# Editing a minibinder against a RelE/StbE family toxin

An isoleucine, set on a target helix among polar side chains, was the most distinctive residue of this site. The target was an addiction module toxin of the RelE/StbE family from Bifidobacteriaceae (the sequence may be one domain of it), and the binder was a helical minibinder of 94 residues. All structures and binding changes here were computed by a model, and none was measured.

Target sequence: MSSFNILVTQDAENDLKNIRDYIASNISKKTSVRIINLIKSSIERLSLFPQFAPVVKYEPWNSLGVRRIVVKNFLVYYRVVLEENTVYILKVTYGKRNQQTVLEQIDLLD

Starting binder: NSAEKKASLAAQYKTLAKQAKKLIKEMMRALKNGASAKEAEELAEKYEALREQMKAVLAEIFEEDDAELDSIAQELLQLQDIMKALMKKIEAQQ

Here is the predicted structure of the unmutated complex.
Amino acid sequence: MSSFNILVTQDAENDLKNIRDYIASNISKKTSVRIINLIKSSIERLSLFPQFAPVVKYEPWNSLGVRRIVVKNFLVYYRVVLEENTVYILKVTYGKRNQQTVLEQIDLLD
Amino acid sequence: NSAEKKASLAAQYKTLAKQAKKLIKEMMRALKNGASAKEAEELAEKYEALREQMKAVLAEIFEEDDAELDSIAQELLQLQDIMKALMKKIEAQQ
């Protein structure tokens, strides 16, 4: 038994939409589609071994179990809830901006 | 050759970044002084031409898997965002 449910939060869905539109406008629609598919594929792989990526090092997010993976220039923040056998995708950001500022925007609901 | 493509993209970045920074200075000056319709049109033409060149280089960079090129892409996108914001303000003054 190794598969987790993946739940993409509304915030993360909005992030993906905004990234799609931003890349399409500033680079190309072809690049945008390829990048979104790459991010979605990486998210889907979290169903298998979501705890391979470390918990972020900043409090309070460290204590809350927030993890991060890198997909090209994008950061995907997520949390694993073992009791629910579920991975919650919390936020997707472009670039290596101040990670503490990004984490402060994550809405971590119970 | 991946190393040759990386060097070519880095060189194109340096040229485009220099041109973008120059255009940003022109745009900021025009905003401060109030651009004429002719000045605003000339800036828009420079902006669109530069934007198209930057989009082409960005598309190529996003095809590569290289941390240095990723940093370059972030800088070019920031310059595009600044130019876009400034151009919108100039057009709003017209």

In the starting complex, Lys55, Leu58 and Phe62 of binder helix 2 gathered around that isoleucine, target Ile27, joined by Leu77 of helix 3. Also on helix 3, binder Asp70 formed a salt bridge with target Lys72, and binder Asp81 hydrogen-bonded to target Tyr22. Every edit below was to the binder, and each variant was made from and compared with the baseline, meaning the best design up to that point.

## Helix 3 and the target's tyrosines and asparagines

The first variant combined Glu63 to Lys, Gln74 to Met and Leu77 to Val. Glu63 had only grazed target Arg34, Gln74 had rested on target Tyr94, and Leu77 had lain against target Tyr22, Ile27 and Tyr94. The mutant was predicted to bind far less avidly than the baseline.

It could not be placed reliably on the target, so there were no new contacts to read. Valine is shorter than leucine and less suited to a helix, and a lysine near target Arg34 could be repelled, but the edits could not be judged separately.

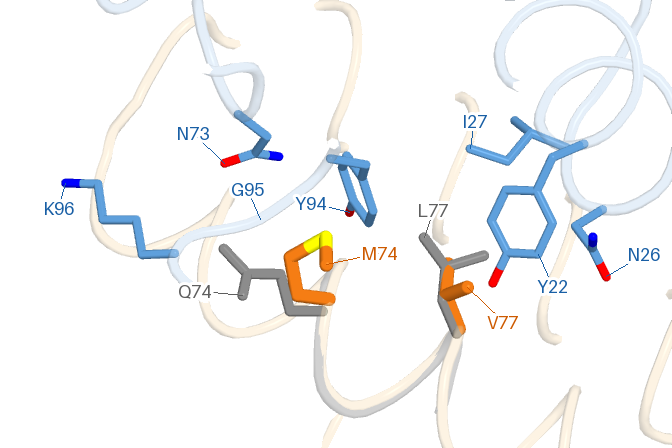
Gln74 to Met and Leu77 to Val, with old side chains gray, new ones orange, and target residues including Tyr22, Ile27 and Tyr94 blue. Dashes in these pictures mark polar contacts in a single prediction; the text counts only contacts that most of the models share.

Next came Ser8 to Glu, Ser71 to Asp and Gln80 to Lys. Neither serine, on helices 1 and 3 respectively, had held a lasting target contact, and Gln80 had just brushed target Asn26. The call for this trio was that predicted binding went up.

Asp71 hydrogen-bonded to target Asn73, Lys80 settled against target Asn26, and Glu8 found no steady partner. A carboxylate is a good acceptor for an asparagine amide, and lysine offers a long stem for packing, so the helix 3 edits seemed the likelier contributors, though neither was isolated. All three were carried forward into the new baseline.

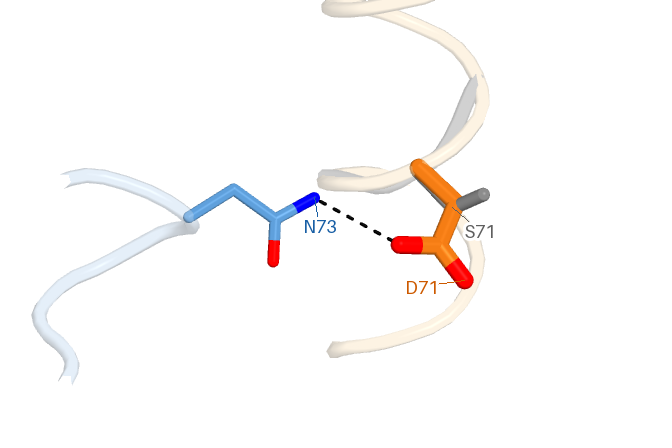
Ser71 to Asp beside target Asn73.

## Helices 1 and 2 and the Ile27 patch

Tyr13 to His changed a helix 1 residue that had no regular contact with the target. This edit was flagged as probably far looser than the baseline in the model, and no dependable binding arrangement emerged. Interface contacts did not explain this; the tyrosine may have helped hold the binder's own helices together.

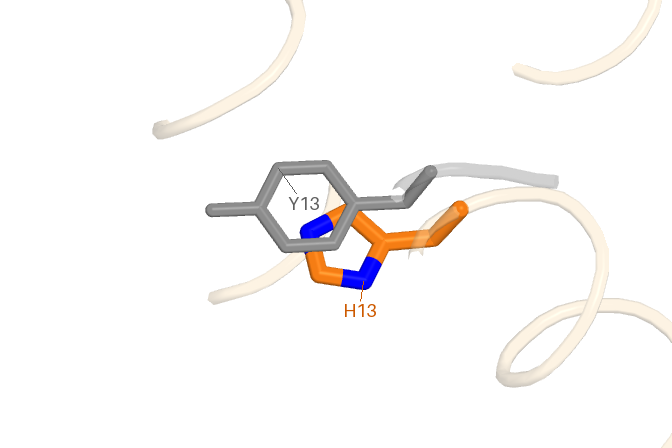
Tyr13 to His, with no target residue near enough to draw.

Another variant carried Ile24 to Val, Lys25 to His and Phe62 to His. On helix 1, Ile24 and Lys25 had both touched target Ile106, with Lys25 also salt-bridged to target Asp110. Phe62 had nestled among target Ile27, Thr31, Ile35 and Lys72, its backbone hydrogen-bonded to target Arg34. Against the target, this variant performed far worse than the baseline in the prediction.

The model found no convincing complex. A smaller, more polar ring plausibly suited the isoleucine-rich patch poorly, although weakened helix 1 contacts could also have contributed.

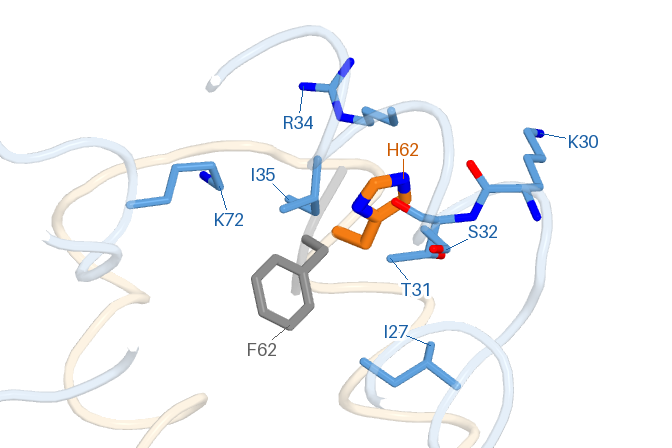
Phe62 to His among target residues including Ile27, Thr31, Arg34, Ile35 and Lys72.

Arg51 to Val altered helix 2. The arginine had hydrogen-bonded to the backbone of target Ser25 in the starting design, but had no stable target contact in this baseline. The edit was expected to render the binder far less potent at binding, and its position on the target became uncertain. No lost contact accounted for that, though a beta-branched valine may have destabilized the helix.

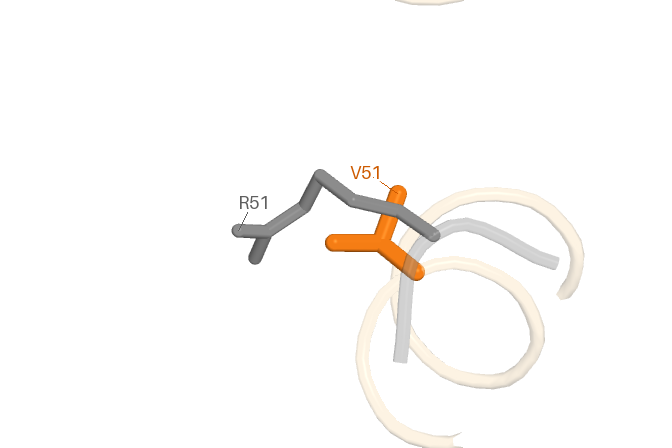
Arg51 to Val, with no target residue within drawing range.

Phe62 to Ile, Glu64 to Tyr and Leu77 to Phe were tried together. Phe62 had covered the patch around target Ile27, the backbone of loop residue Glu64 had bonded to target Lys72, and Leu77 in this baseline had met target Tyr22, Asn26 and Tyr94. The modelled complex bearing these edits was likely much looser than with the baseline.

No trustworthy placement resulted. Positions 62 and 77 both stayed hydrophobic, which hinted that shape mattered too, unless the loop tyrosine was responsible.

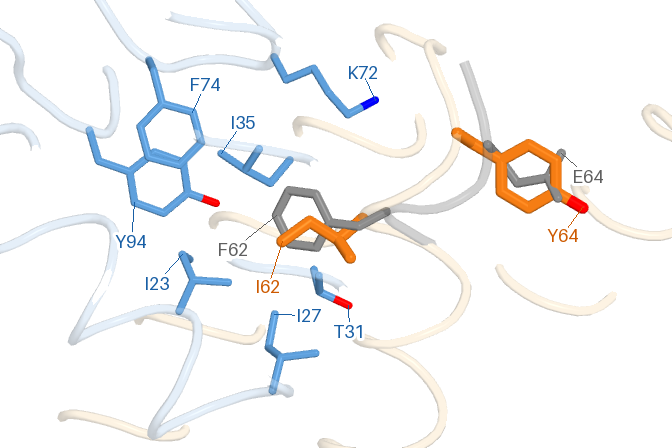
Phe62 to Ile and Glu64 to Tyr, with target residues including Ile27, Ile35, Lys72 and Phe74.

## The target's C-terminal stretch and Asn73 loop

Lys21 to Met came with Asp71 to Asn and Lys80 to Gln. Lys21 on helix 1 had leaned on target Ile106, Asp71 had bonded to target Asn73, and Lys80 had lain along target Asn26. This mutant was predicted to bind less avidly than the baseline.

Met21 reached target Leu109 as well as Ile106, and binder Arg51 regained its bond to target Ser25. However, Asn71 and Gln80 only skimmed their partners, and binder Gln74 lost its backbone hydrogen bond to target Tyr94. The gains apparently failed to repay a looser helix 3.

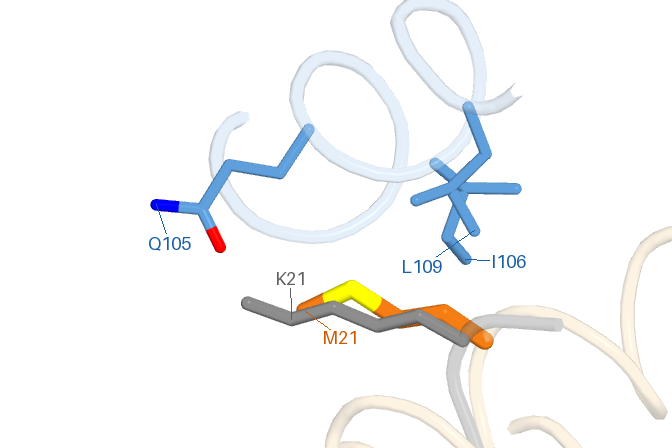
Lys21 to Met near target Gln105, Ile106 and Leu109.

The next set was Lys25 to Arg, Asp71 to Gly and Asp81 to Ala. Lys25 had engaged target Ile106 and Asp110, while the aspartates had hydrogen-bonded to target Asn73 and Tyr22, respectively. Here the computed call was that binding went sharply down.

The variant had no well-defined bound position. Arginine kept the positive charge, but glycine and alanine have no side-chain acceptors and glycine weakens helices, so the aspartate losses were the more natural suspects.

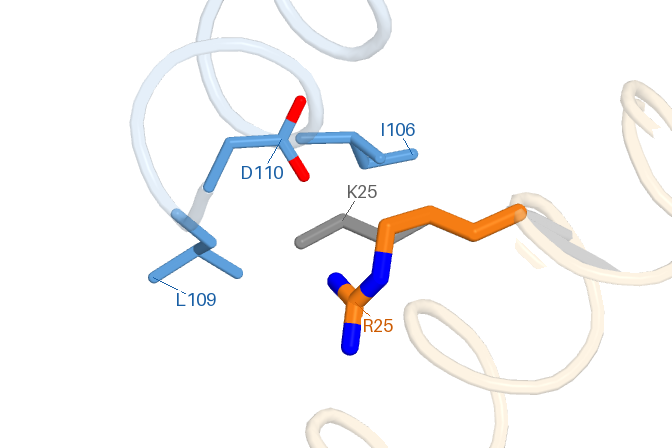
Lys25 to Arg alongside target Ile106, Leu109 and Asp110.

Glu63 to Arg, Glu64 to Asp and Gln74 to Met followed. Glu63 had lightly touched target Lys30 and Arg34, and the Glu64 backbone had bonded to target Lys72. Gln74 had hydrogen-bonded to target Asn73 and, through backbone, to target Tyr94, while lying against target Tyr94 and Gly95. The prediction flagged the set as probably much looser than the baseline.

New contacts could not be assigned with confidence. Methionine cannot replace an amide's hydrogen bonds, and arginine may have been repelled by the basic target residues nearby. Both variants containing Met74 also made position 63 positive, so these explanations stayed entangled.

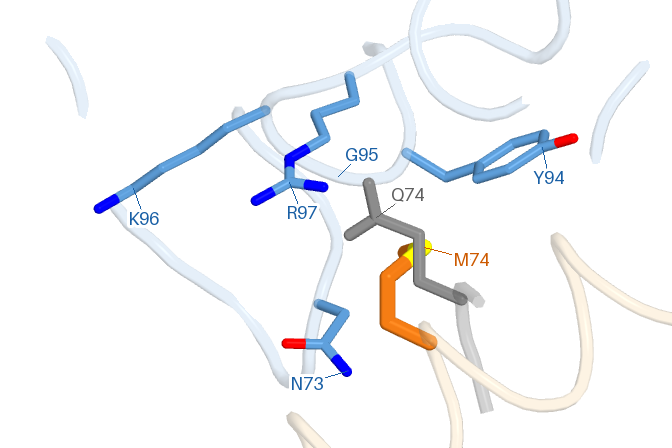
Gln74 to Met beside target Asn73 and the stretch from Tyr94 to Arg97.

Leu31 to Ala shortened a helix 1 side chain with no consistent target partner. In the model, this variant performed far worse against the target than the baseline.

Ala31 made no steady contact either, yet helix 3 lost the Asp71 bond to target Asn73, the Gln74 backbone bond to target Tyr94, and Ile82 packing against target Gln99. The leucine probably supported the fold that held helix 3 in place.

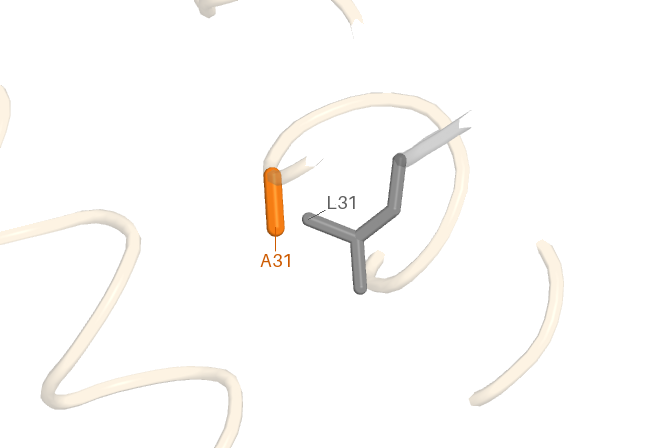
Leu31 to Ala, with no target residue close enough to show.

Gln78 to Leu changed a helix 3 residue that had hydrogen-bonded to the backbone of target Arg97 and touched target Val102. The edit was predicted to leave the binder much less potent at binding than the baseline, with no clear docking position. Leucine might still have suited the valine, but it offers nothing to a polar backbone group, so the missing hydrogen bond was a likely cause.

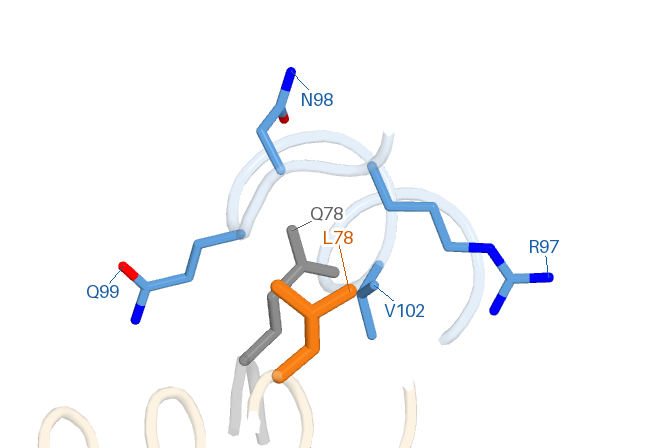
Gln78 to Leu near target Arg97, Asn98, Gln99 and Val102.

## The binder's loop and its flanking helices

Glu64 to Gln removed a charge from the loop between helices 2 and 3, where the residue's backbone had bonded to target Lys72. The predicted complex bearing this edit was likely tighter than with the baseline.

Gln64 kept that bond, while binder Ile82 lost its packing against target Gln99 and Val102, so the contacts did not explain the gain. One possibility was reduced repulsion within a very acidic stretch of the binder. Gln64 was carried forward, and this variant became the baseline.

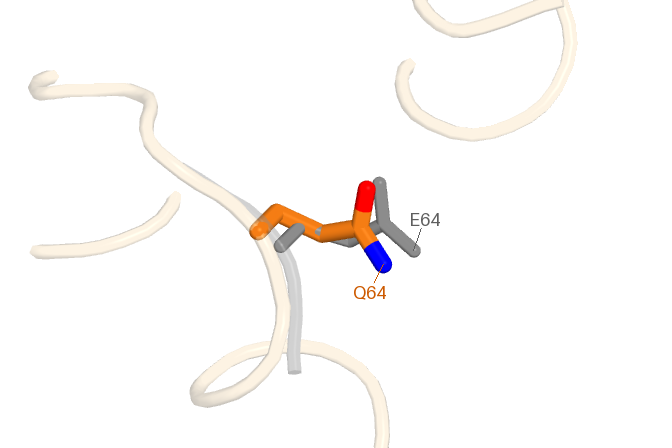
Glu64 to Gln, with no target residue near enough to be drawn.

Lys55 to Phe replaced a helix 2 side chain that had stretched across target Asn26 and Ile27. The mutant was expected to bind far less avidly than the baseline, and it could not be seated reliably. Lysine can pack with its flexible stem while its charge stays in water, an arrangement that a rigid ring probably could not reproduce.

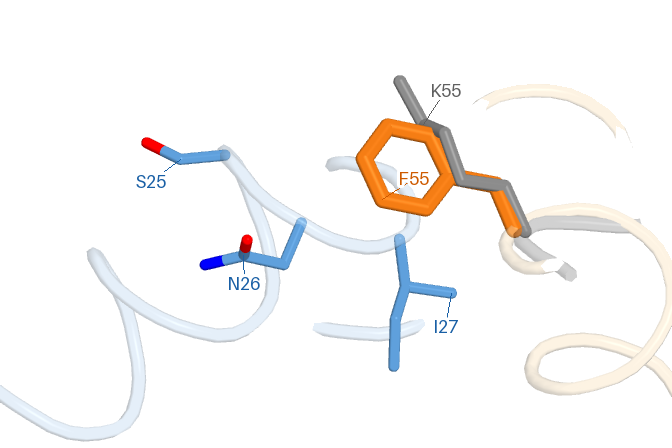
Lys55 to Phe beside target Ser25, Asn26 and Ile27.

Asn1 to Ser, Leu31 to Ala and Leu79 to Tyr changed the N terminus, helix 1 and helix 3, all at positions without lasting target contacts. The call was that predicted binding fell steeply.

The new residues also lacked steady partners, but binder Gln64 lost its bond to target Lys72, and binder Asp71 and Gln74 lost theirs to target Asn73. Leu31 to Ala alone had done similar harm to the previous baseline, so disturbed internal packing could have sufficed. The other edits' effects remained unknown.

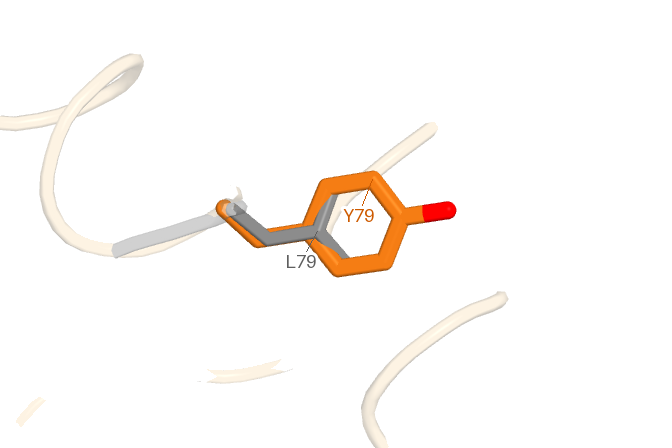
Leu79 to Tyr, with no target residue in drawing range.

Ala73 to Tyr enlarged a helix 3 residue that had made only glancing contact with target Tyr94. Against the target, its computed performance was far worse than the baseline's. The binder adopted a different pose, with Tyr73 against target Ile106, which suggested that the original arrangement had no room for a large ring there.

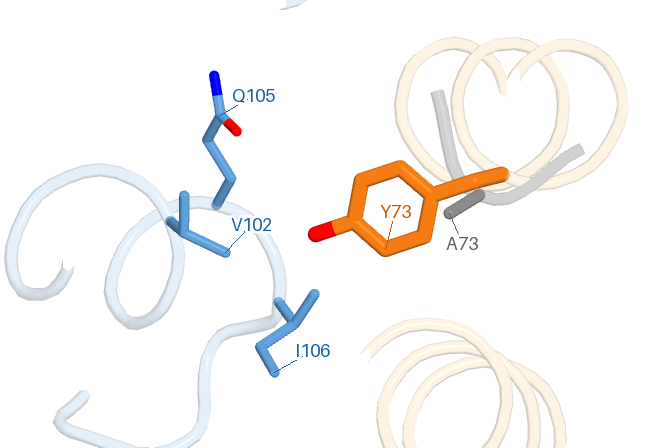
Ala73 to Tyr with target Val102, Gln105 and Ile106, the old binder overlaid on the variant's pose.

## Along helix 2

Leu58 to Tyr, Asp65 to Tyr and Lys80 to Arg came as a group. Leu58 had pressed against target Ile27, loop residue Asp65 had grazed target Lys72, and Lys80 had rested on target Asn26. These edits were predicted to render the binder far less potent at binding than the baseline.

No credible bound structure emerged. Tyrosine at position 58 might have crowded target Ile27, but all three side chains grew and none was tested alone.

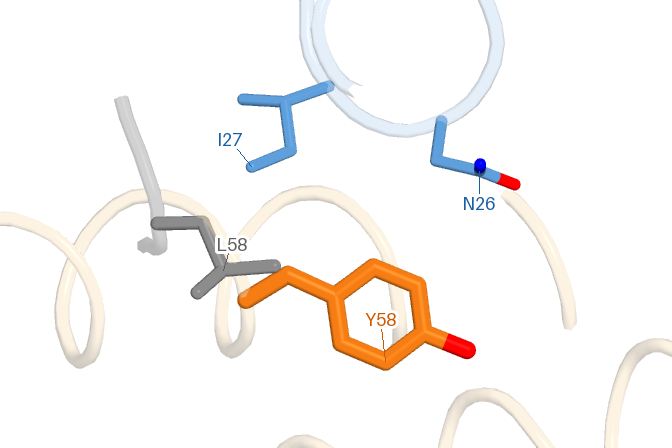
Leu58 to Tyr next to target Asn26 and Ile27.

Another variant joined Leu58 to Phe, Phe62 to His and Asp81 to Leu. Leu58 and Phe62 had shared the patch around target Ile27, and Asp81 had both packed against and hydrogen-bonded to target Tyr22. The modelled complex was likely far looser than with the baseline.

The binder took a different pose, with Phe58 on target Val102 and Ile106, His62 on target Leu103, and Leu81 on target Phe52 and Leu109. Changing the hydrophobic cluster and a polar anchor together may have removed its preference for the original site.

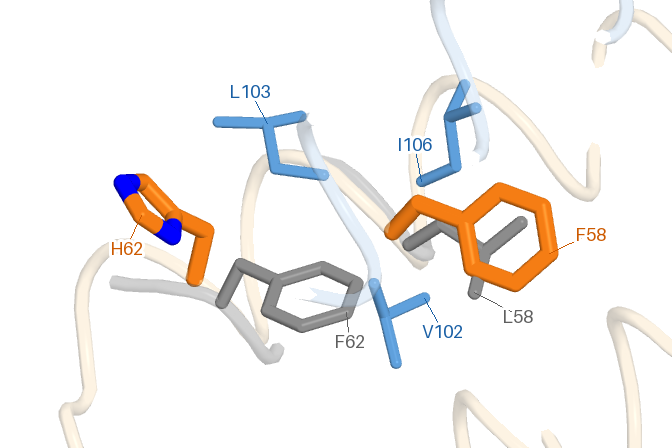
Phe62 to His and Leu58 to Phe with target Val102, Leu103 and Ile106, the old binder overlaid on the variant's pose.

Lys55 to Asn, Leu58 to Phe and Phe62 to Glu changed the helix 2 residues that had surrounded target Ile27. This mutant was predicted to bind much less avidly than the baseline.

The pose shifted. Phe58 still touched target Ile27, but Asn55 had no steady partner and Glu62 moved to target Ser28. Binder Lys21 gained contact with target Ile106 and binder Asp65 paired with target Lys30, while binder Gln64 and Asp70 lost their bonds to target Lys72. A carboxylate is costly to bury against isoleucines, which could have contributed to the slide.

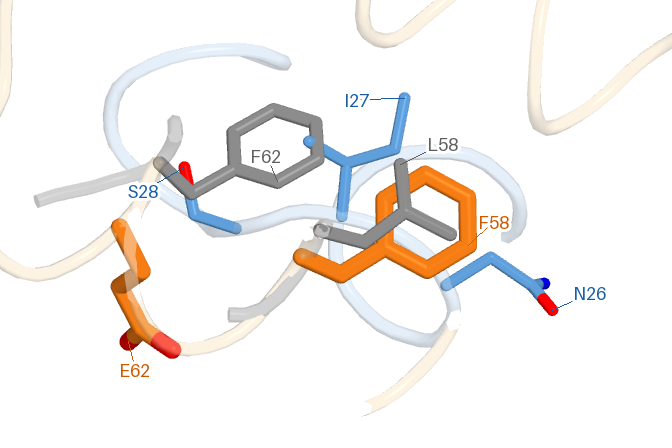
Phe62 to Glu and Leu58 to Phe with target Asn26, Ile27 and Ser28, the old binder overlaid on the variant's pose.

Glu45 to Lys reversed a charge on helix 2 at a position with no persistent target contact. The call here was that predicted binding stayed about flat. Lys45 found no steady partner, and binder Gln74 lost its packing against target Gly95 at no evident cost. Position 45 probably faced solvent, and the edit was not kept.

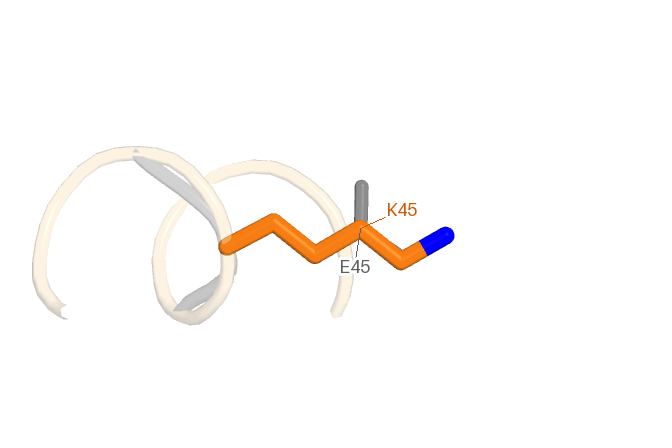
Glu45 to Lys, with no target residue close enough to draw.

## The interface as a whole

The best design carried Ser8 to Glu, Glu64 to Gln, Ser71 to Asp and Gln80 to Lys. It was predicted to bind far better than the starting design, and its interface was modelled with confidence.

Final binder: NSAEKKAELAAQYKTLAKQAKKLIKEMMRALKNGASAKEAEELAEKYEALREQMKAVLAEIFEQDDAELDDIAQELLQLKDIMKALMKKIEAQQ

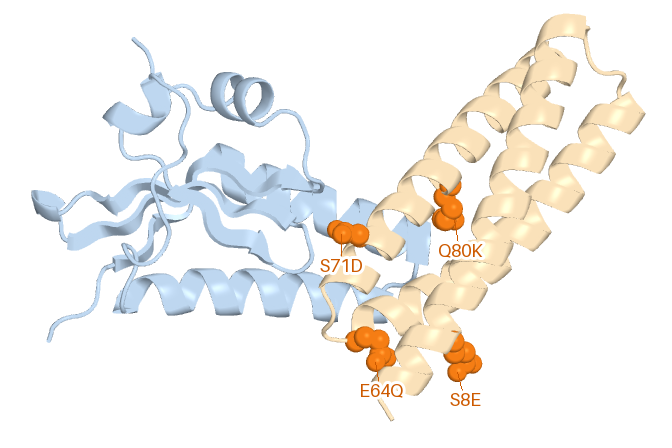
The whole final complex, with the target pale blue, the binder pale orange, and side chains that differ from the start as orange spheres.

The predictions favored a closely fitted cover for target Ile27 and its neighbors: a long, flexible Lys55, an aliphatic Leu58 and an aromatic Phe62 on the binder, with binder Leu77 against target Tyr22 and Tyr94. Of these, only position 55 was edited alone, so the other preferences were less certain.

Around that cover, they favored polar partners. In the final design, binder Asp70 and Asp71 formed salt bridges with target Lys72 and Lys96, respectively, and binder Asp71 and Gln74 hydrogen-bonded to target Asn73. Binder Lys80 lay along target Asn26, and binder Asp81 bonded to target Tyr22. Glutamine was preferred to glutamate at binder position 64 and to leucine at position 78.

The predictions argued against bulky rings at binder positions 55 and 73 and, less cleanly, against replacing Phe62 or stripping hydrogen-bonding groups from helix 3. They also favored keeping binder Tyr13, Leu31 and Arg51, which lacked steady target contacts when edited but may have supported the fold that presented the interface.